# Side-chain recognition between a minibinder and a GFA family protein

Target, a GFA family protein from a Myxococcales bacterium: MTNPDSSEPRTFHGGCHCGGLRVEADLSIEHPPHPHAAPIRCNCTFCRKRGAVTMMITPRDFRVVHDETETRYAPHPEIGYYAFCGRCGVHVYGAGHLAEVGGDFVSINIDVLEDVPREKVTVAVLDGRGETWSIVGSGPLLG

Starting binder, 85 residues: GIKQVLKDFLGLSEKDAEKYKKRLMKVVEDSVKKGKSKSELVKALEKEIAKMLKEKNINPVLVYVMQGVLNLVMILRRIFKRLQQ

Computed backbone of the complex, before any changes:
């Protein structure tokens, strides 16, 4: 008899629409280990245009398992890049590096992942548009 | 803002957040005076933030800490750009 620990990571599989970029991510998505490790929706202009809800993880918890079509956009190349499928246009993940403070990180678009229990996921709203970069609200992952 | 991110993501008191905000703003202002690039600014900010994390015994590899640091860098890059005008 086992009690599932909902804070333990689960492996999720996903990718773009056409199959040209596929990934795996180990996430504690229902009960993040900290309120500010939760999935986030940033309200800045860039994030609103792509509609992304992302979760920050370390590279140890992330794998690209098929890469035919990865294309990168780096508006801030000193920090990192965003990866999307160049064939179908779907944003899949971002990656960055802050060498002096923690090193590498990945930001996974959770909406490309299969079998996410959406009704059990709370999303925090990060205020990039108002440039406070603070959490200004939260709500369920809809859809 | 800077203070709210320091409090929310790094768990700092209001007093410590005000102190560290001033230190980070000095890095930005000095970087403007010296004509540093955006890349040089980010490296300088990383070094100063690393010192702050050590002073407060904060583990830099926790994802919520990394998120807070990224947020600080985004704020401070924007201020840097404004001050260069």
């Amino acid at each position: 008899m086992t009690n599932p620990d909902s804070s333990e990571p689960r492996t999720f599989h996903g990718g773009c629409h056409c199959g040209g970029l596929r990934v795996e991510a180990d996430l504690s998505i229902e009960h993040p280990p900290h309120p500010h490790a939760a999935p986030i929706r940033c309200n800045c202009t860039f994030c609103r245009k792509r509609g992304a809800v992302t979760m920050m993880i370390t590279p140890r918890d992330f794998r690209v398992v098929h890469d035919e079509t990865e294309t990168r956009y780096a508006p801030h190349p000193e920090i990192g890049y965003y990866a999307f499928c160049g064939r179908c246009g779907v944003h899949v993940y971002g990656a960055g590096h802050l060498a002096e403070v923690g090193g590498d990180f990945v930001s996974i678009n959770i909406d490309v992942l299969e079998d996410v229990p959406r009704e059990k996921v709370t999303v925090a709203v990060l205020d990039g548009r108002g440039e406070t970069w603070s959490i200004v609200g939260s709500g369920p992952l809809l859809g | 803002g800077i203070k709210q991110v320091l409090k929310d993501f790094l768990g700092l008191s209001e007093k410590d957040a005000e102190k560290y905000k001033k230190r980070l703003m000095k890095v930005v202002e000095d970087s403007v005076k010296k004509g540093k690039s955006k890349s040089e600014l980010v490296k300088a900010l990383e070094k100063e933030i690393a010192k702050m994390l050590k002073e407060k015994n904060i583990n830099p590899v926790l994802v919520y800490v990394m998120q807070g640091v990224l947020n600080l860098v985004m704020i401070l890059r924007r201020i840097f750009k404004r001050l260069q005008q």

The site combined target strands bearing M56, I57, F105 and L126 with loops bearing H36, E78, L98 to V101 and E131 to W133. The binder met it mainly through helices 1, 3 and 4. All structures and binding outcomes here came from computational prediction, and none was measured.

Substitutions always refer to the binder. Each mutant was made from, and compared with, the best design up to that point, called the working design.

## Mutant 1

Carrying K38->A, Y64->R and R82->L, the binder was predicted to be much weaker than the starting design. No reliable complex emerged. Binder Y64 in helix 4 had rested against target H34, H36 and A37, and binder R82 had paired with target E131, while K38 only grazed target E78. Losing an aromatic ring and a salt bridge together was a plausible cause.

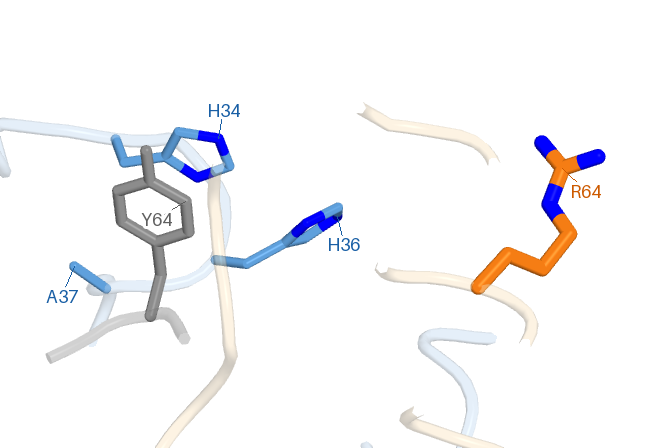
Y64->R overlaid on the earlier pose beside target H34, H36 and A37, with the old side chain gray, the new one orange and target residues blue. Each close-up shows one of several predicted models, with close polar atoms joined by dashes; the text goes by what most predictions agree on, which may be fewer bonds.

## Mutant 2

Put simply, D8->E, K38->S and M66->R made the modelled binder stick less tightly. In helix 4, M66 had lain against target F105, whereas arginine hydrogen-bonded to the backbone of target D104, perhaps a poor exchange for nonpolar contact. Binder E8 kept its backbone bond to target H36 but shifted toward target S134 and I135. Binder position 38 remained marginal.

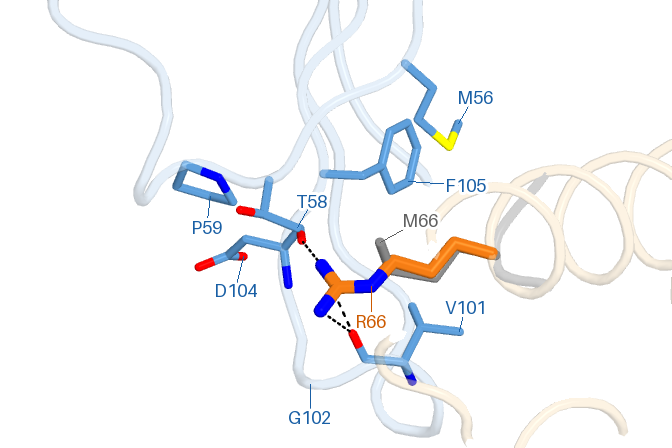
M66->R near target M56, V101, D104 and F105.

## Mutant 3

Relative to the working design, D8->T, A50->E and N71->M gave a far poorer predicted binder. Glutamate at position 50 in helix 3 put a negative charge beside target E100, where alanine had fitted, so repulsion was a likely contributor. Binder M71 still touched target L126 and W133, without asparagine's hydrogen bond to the W133 backbone. Binder T8 preserved the contacts with target H36.

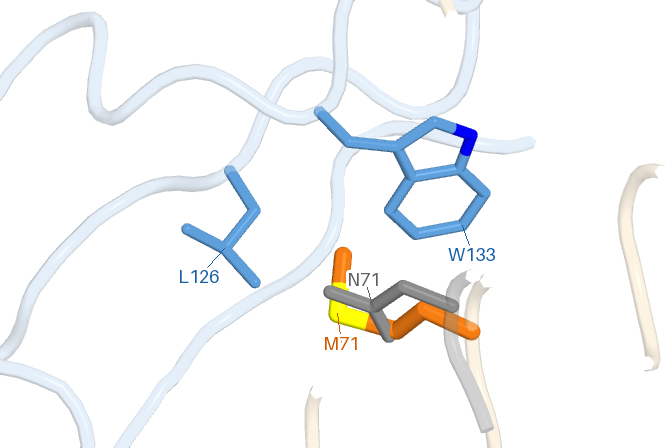
N71->M beside target L126 and W133.

## Mutant 4

With Q4->N, E46->S and V69->S, the binder was expected to bind much worse. It had no dependable placement on the target. Binder E46 in helix 3 had lain along target L98 and E100 and hydrogen-bonded to the backbone of A99 and E100, a reach serine probably lacked. Binder V69 had offered a nonpolar partner to target V101, while Q4 had hardly engaged the target.

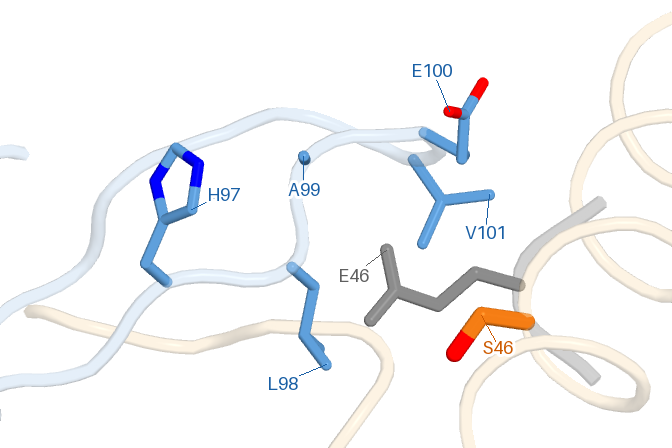
E46->S overlaid on the earlier pose beside target H97 to V101.

## Mutant 5

Carrying F9->Q, N71->D and I75->V, the binder was probably far weaker in the prediction, which yielded no trustworthy complex. Binder F9 in helix 1 had contacted target H36 and I135, N71 had met target L126 and W133, and I75 had also leaned on W133. Added polarity, added charge and a shorter side chain may all have ill suited this largely nonpolar patch.

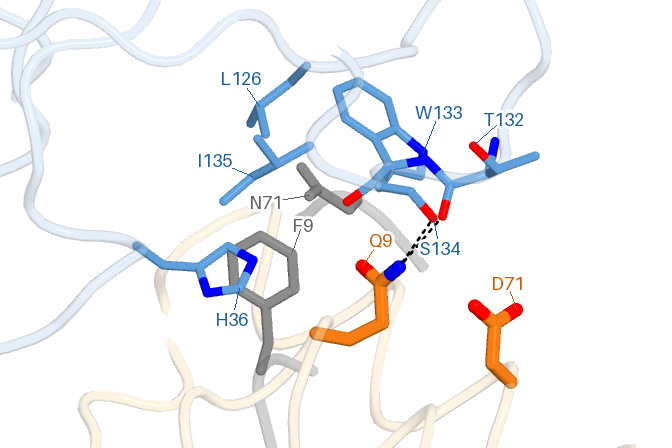
F9->Q and N71->D near target H36, L126, W133 and I135.

## Mutant 6

In the model, A50->V, P60->A and R77->V made the binder stick less tightly. Binder V77 gave up arginine's links to target H76 and E78, but binder K38 took over both partners. The bulkier V50 reached target V101 as well as E100, while binder I49 and V69 lost V101, suggesting crowding. Binder loop position 60 stayed peripheral.

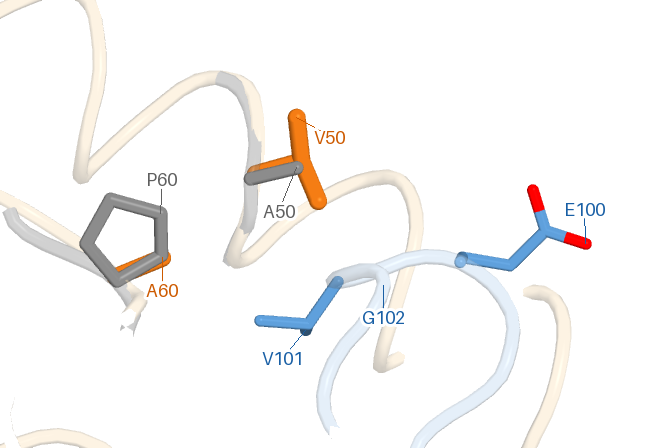
A50->V and P60->A beside target E100, V101 and G102.

## Mutant 7

Against the working design, F9->M, Q67->K and R82->Y produced a much poorer computed binder. Its position on the target was unresolved. Binder Q67 in helix 4 had sat against target I40 and M56, unpromising neighbors for a lysine charge. The mutant also lacked the F9 ring next to target H36 and the R82 salt bridge to target E131, so the cause remained ambiguous.

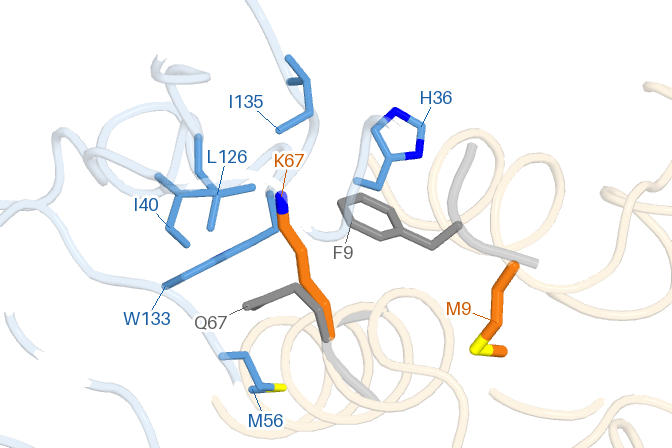
Q67->K and F9->M overlaid on the earlier pose near target H36, I40, M56 and I135.

## Mutant 8

With A50->G, I75->Q and R77->I, the binder was expected to bind better. Binder Q75 kept isoleucine's contact with target W133 and added a hydrogen bond to the backbone of target E131, plausibly suiting a spot between a ring and a polar loop. Binder G50 only brushed target E100 and V101. Binder I77 surrendered arginine's polar links, but K38 bonded to target H76 and the P75 backbone, and F9 gained target L126. This mutant became the working design.

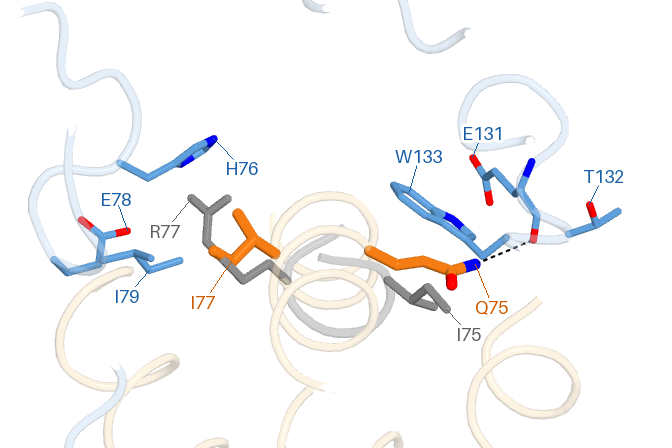
I75->Q and R77->I near target H76, E78, E131 and W133.

## Mutant 9

Carrying S39->A, E46->Q and V61->Q, the binder was predicted to be about as strong as the working design, which was retained. Binder Q46 kept the hydrogen bonds to the backbone of target A99 and E100, suggesting that they needed no negative charge. Binder Q61 gained a bond to the backbone of target G102, which valine had only skimmed. Binder position 39 stayed at the fringe of target E78.

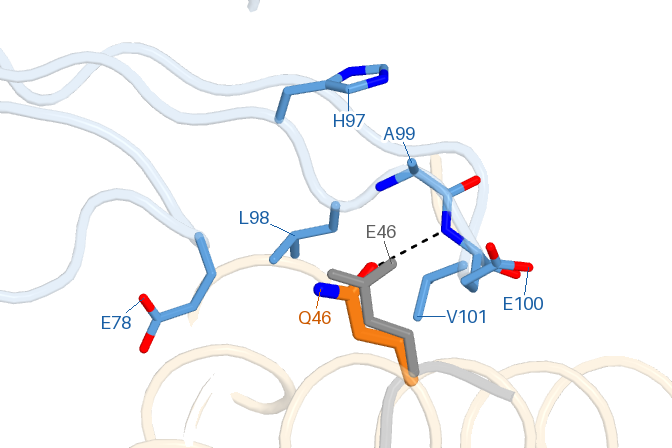
E46->Q beside target H97 to V101.

## Mutant 10

Put simply, F9->L, E46->D and L53->A greatly loosened the predicted binding. Binder L9 no longer reached target H36 or L126, and A53 in helix 3 lost leucine's contact with target V101. Binder D46 still hydrogen-bonded to the backbone of that target loop, so the vacated nonpolar contacts seemed the likelier explanation.

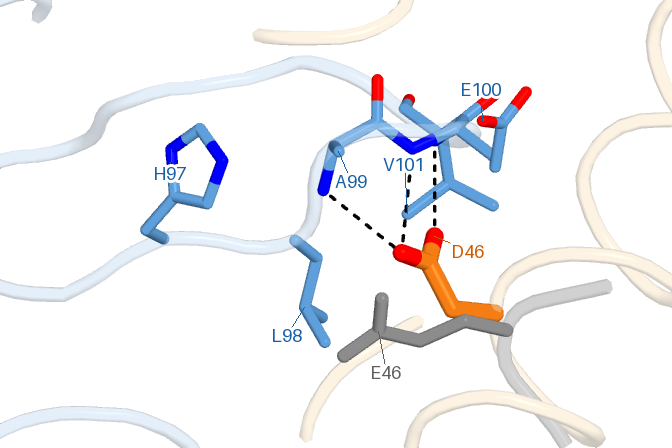
E46->D beside target H97 to V101.

## Mutant 11

Relative to the working design, F9->V, K47->L and V63->S made a poorer modelled binder. Valine was apparently too small to replace F9 against target H36 and L126, and binder V5 also lost target W133. In helix 4, S63 touched target M56 instead of I57, bringing a hydroxyl to a nonpolar surface. Binder L47 met target E100 as lysine had.

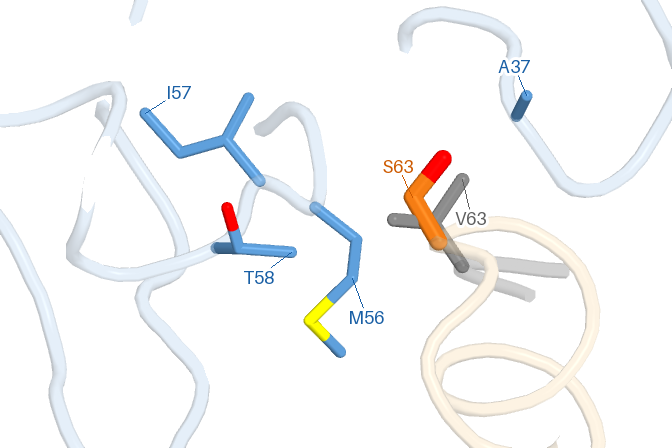
V63->S near target A37, M56, I57 and T58.

## Mutant 12

With F9->Y, L53->F and Y64->L, the binder was expected to bind far worse. Binder Y9 held target H36 but lost L126, L64 held target H34 and H36 but lost A37, and F53 still met target V101. The backbone bond from binder D8 to target H36 also disappeared. These modest changes hinted at a demanding fit around H36 but did not fully explain so large a decline.

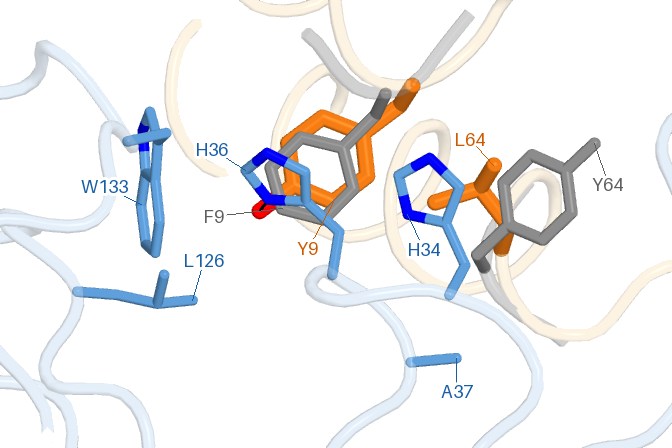
F9->Y and Y64->L near target H34, H36, A37 and L126.

## Mutant 13

Carrying V5->I, V61->Q and N71->L, the binder was predicted to be stronger, and it became the working design. Binder I5 and L71 kept their predecessors' partners, target W133 for both and L126 for position 71, but offered more hydrocarbon surface. Leucine may have fitted particularly well, since methionine had appeared in a much weaker mutant, albeit alongside A50->E. Binder Q61 again bonded to the backbone of target G102, as it had in mutant 9 without net gain.

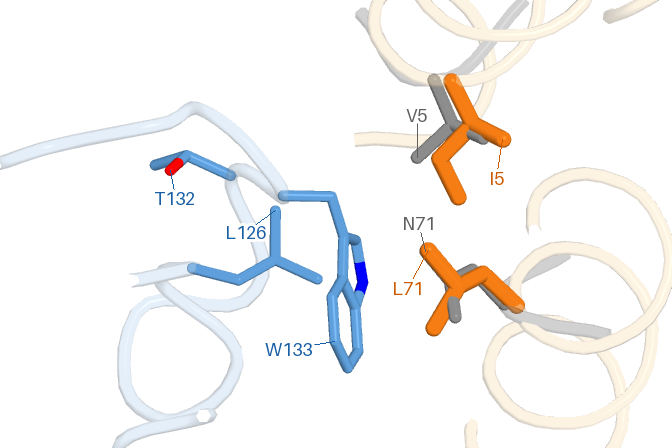
N71->L and V5->I beside target L126, T132 and W133.

## Mutant 14

In the model, K7->M, E46->Q and V63->L left the binder sticking about as tightly as before, and they were not adopted. Binder position 7 made no lasting contact in either form. Binder L63 covered target M56 and I57 as valine had, and Q46 kept the bond to the backbone of target A99, though not that of E100. The chemistry at the interface was largely conserved.

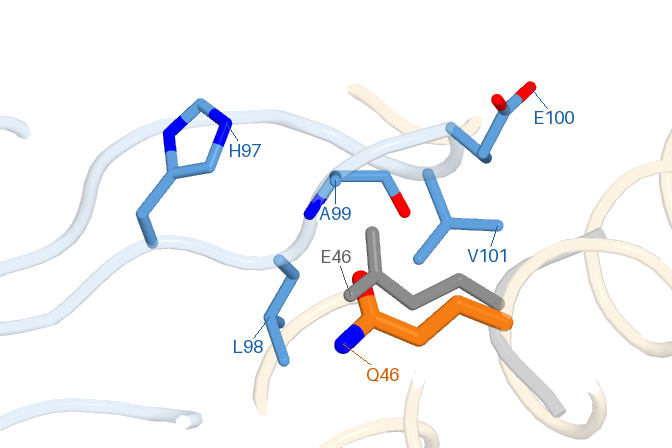
E46->Q near target L98, A99 and E100.

## Mutant 15

Compared with the working design, Q4->N, K54->R and V69->A gave a better predicted binder, and all three were kept. In helix 1, N4 hydrogen-bonded to target S134 and the T132 backbone, which the longer glutamine had only skirted. In helix 3, R54 formed a salt bridge with target E100 that lysine had not. Binder A69 still touched target V101. The new polar pairings probably helped, suggesting that mutant 4 had suffered from its serines rather than from Q4->N.

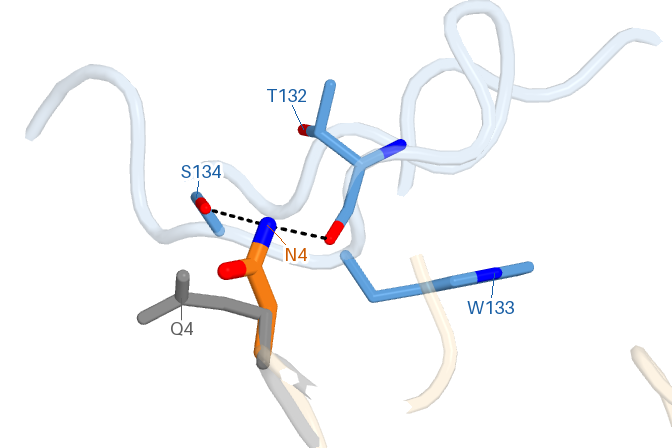
Q4->N beside target T132, W133 and S134.

## Mutant 16

With E46->T, M66->L and Q75->S, the binder was expected to bind worse, and the working design stood. Binder T46 lost the bond to the backbone of target A99, L66 traded target G102 and F105 for G103, and S75 lost glutamine's hydrogen bonds to target E131 and W133. The salt bridge from binder R54 to target E100 also vanished. Each replacement seemed to lack the reach of the original.

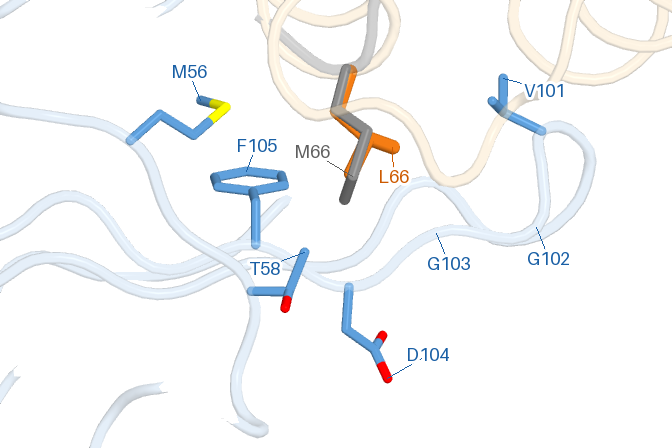
M66->L near target G102, G103 and F105.

## The resulting design

Mutant 15 was the best overall, with a confidently modelled interface and far better predicted binding than the start. It carried Q4->N, V5->I, A50->G, K54->R, V61->Q, V69->A, N71->L, I75->Q and R77->I.

Its sequence: GIKNILKDFLGLSEKDAEKYKKRLMKVVEDSVKKGKSKSELVKALEKEIGKMLREKNINPQLVYVMQGALLLVMQLIRIFKRLQQ

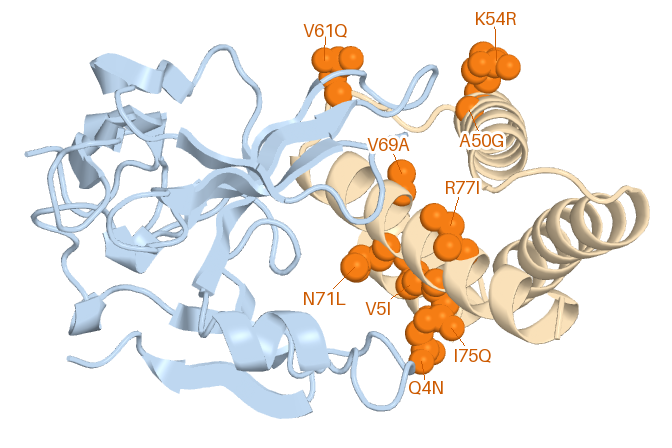
The whole final complex, with the target pale blue, the binder pale orange and side chains that differ from the start as orange spheres.

## What the target asked of a binder

Because substitutions came in groups, preferences at single positions remained inferences. The predictions favored a largely nonpolar center, with binder I5 and L71 against target W133, F9 and Y64 around target H36, valine or leucine at binder 63 against target M56 and I57, and M66 and L70 against target F105. Binder I49, L53 and A69 supplied nonpolar partners for target V101.

Around that center, they favored polar groups of suitable length. Glutamate or glutamine at binder 46 met the backbone of target A99, Q75 met target E131 and W133, and N4 met target T132 and S134. Basic side chains complemented the target's acids, with binder K38 at E78, R54 at E100, and R78 and R82 at E131.

The predictions disfavored every mutant that replaced binder F9 or Y64, enlarged position 50, shortened position 46, or put a charge at 66, 67 or 71. A small residue at binder 50 and no added negative charge beside target E100 appeared the safer choices.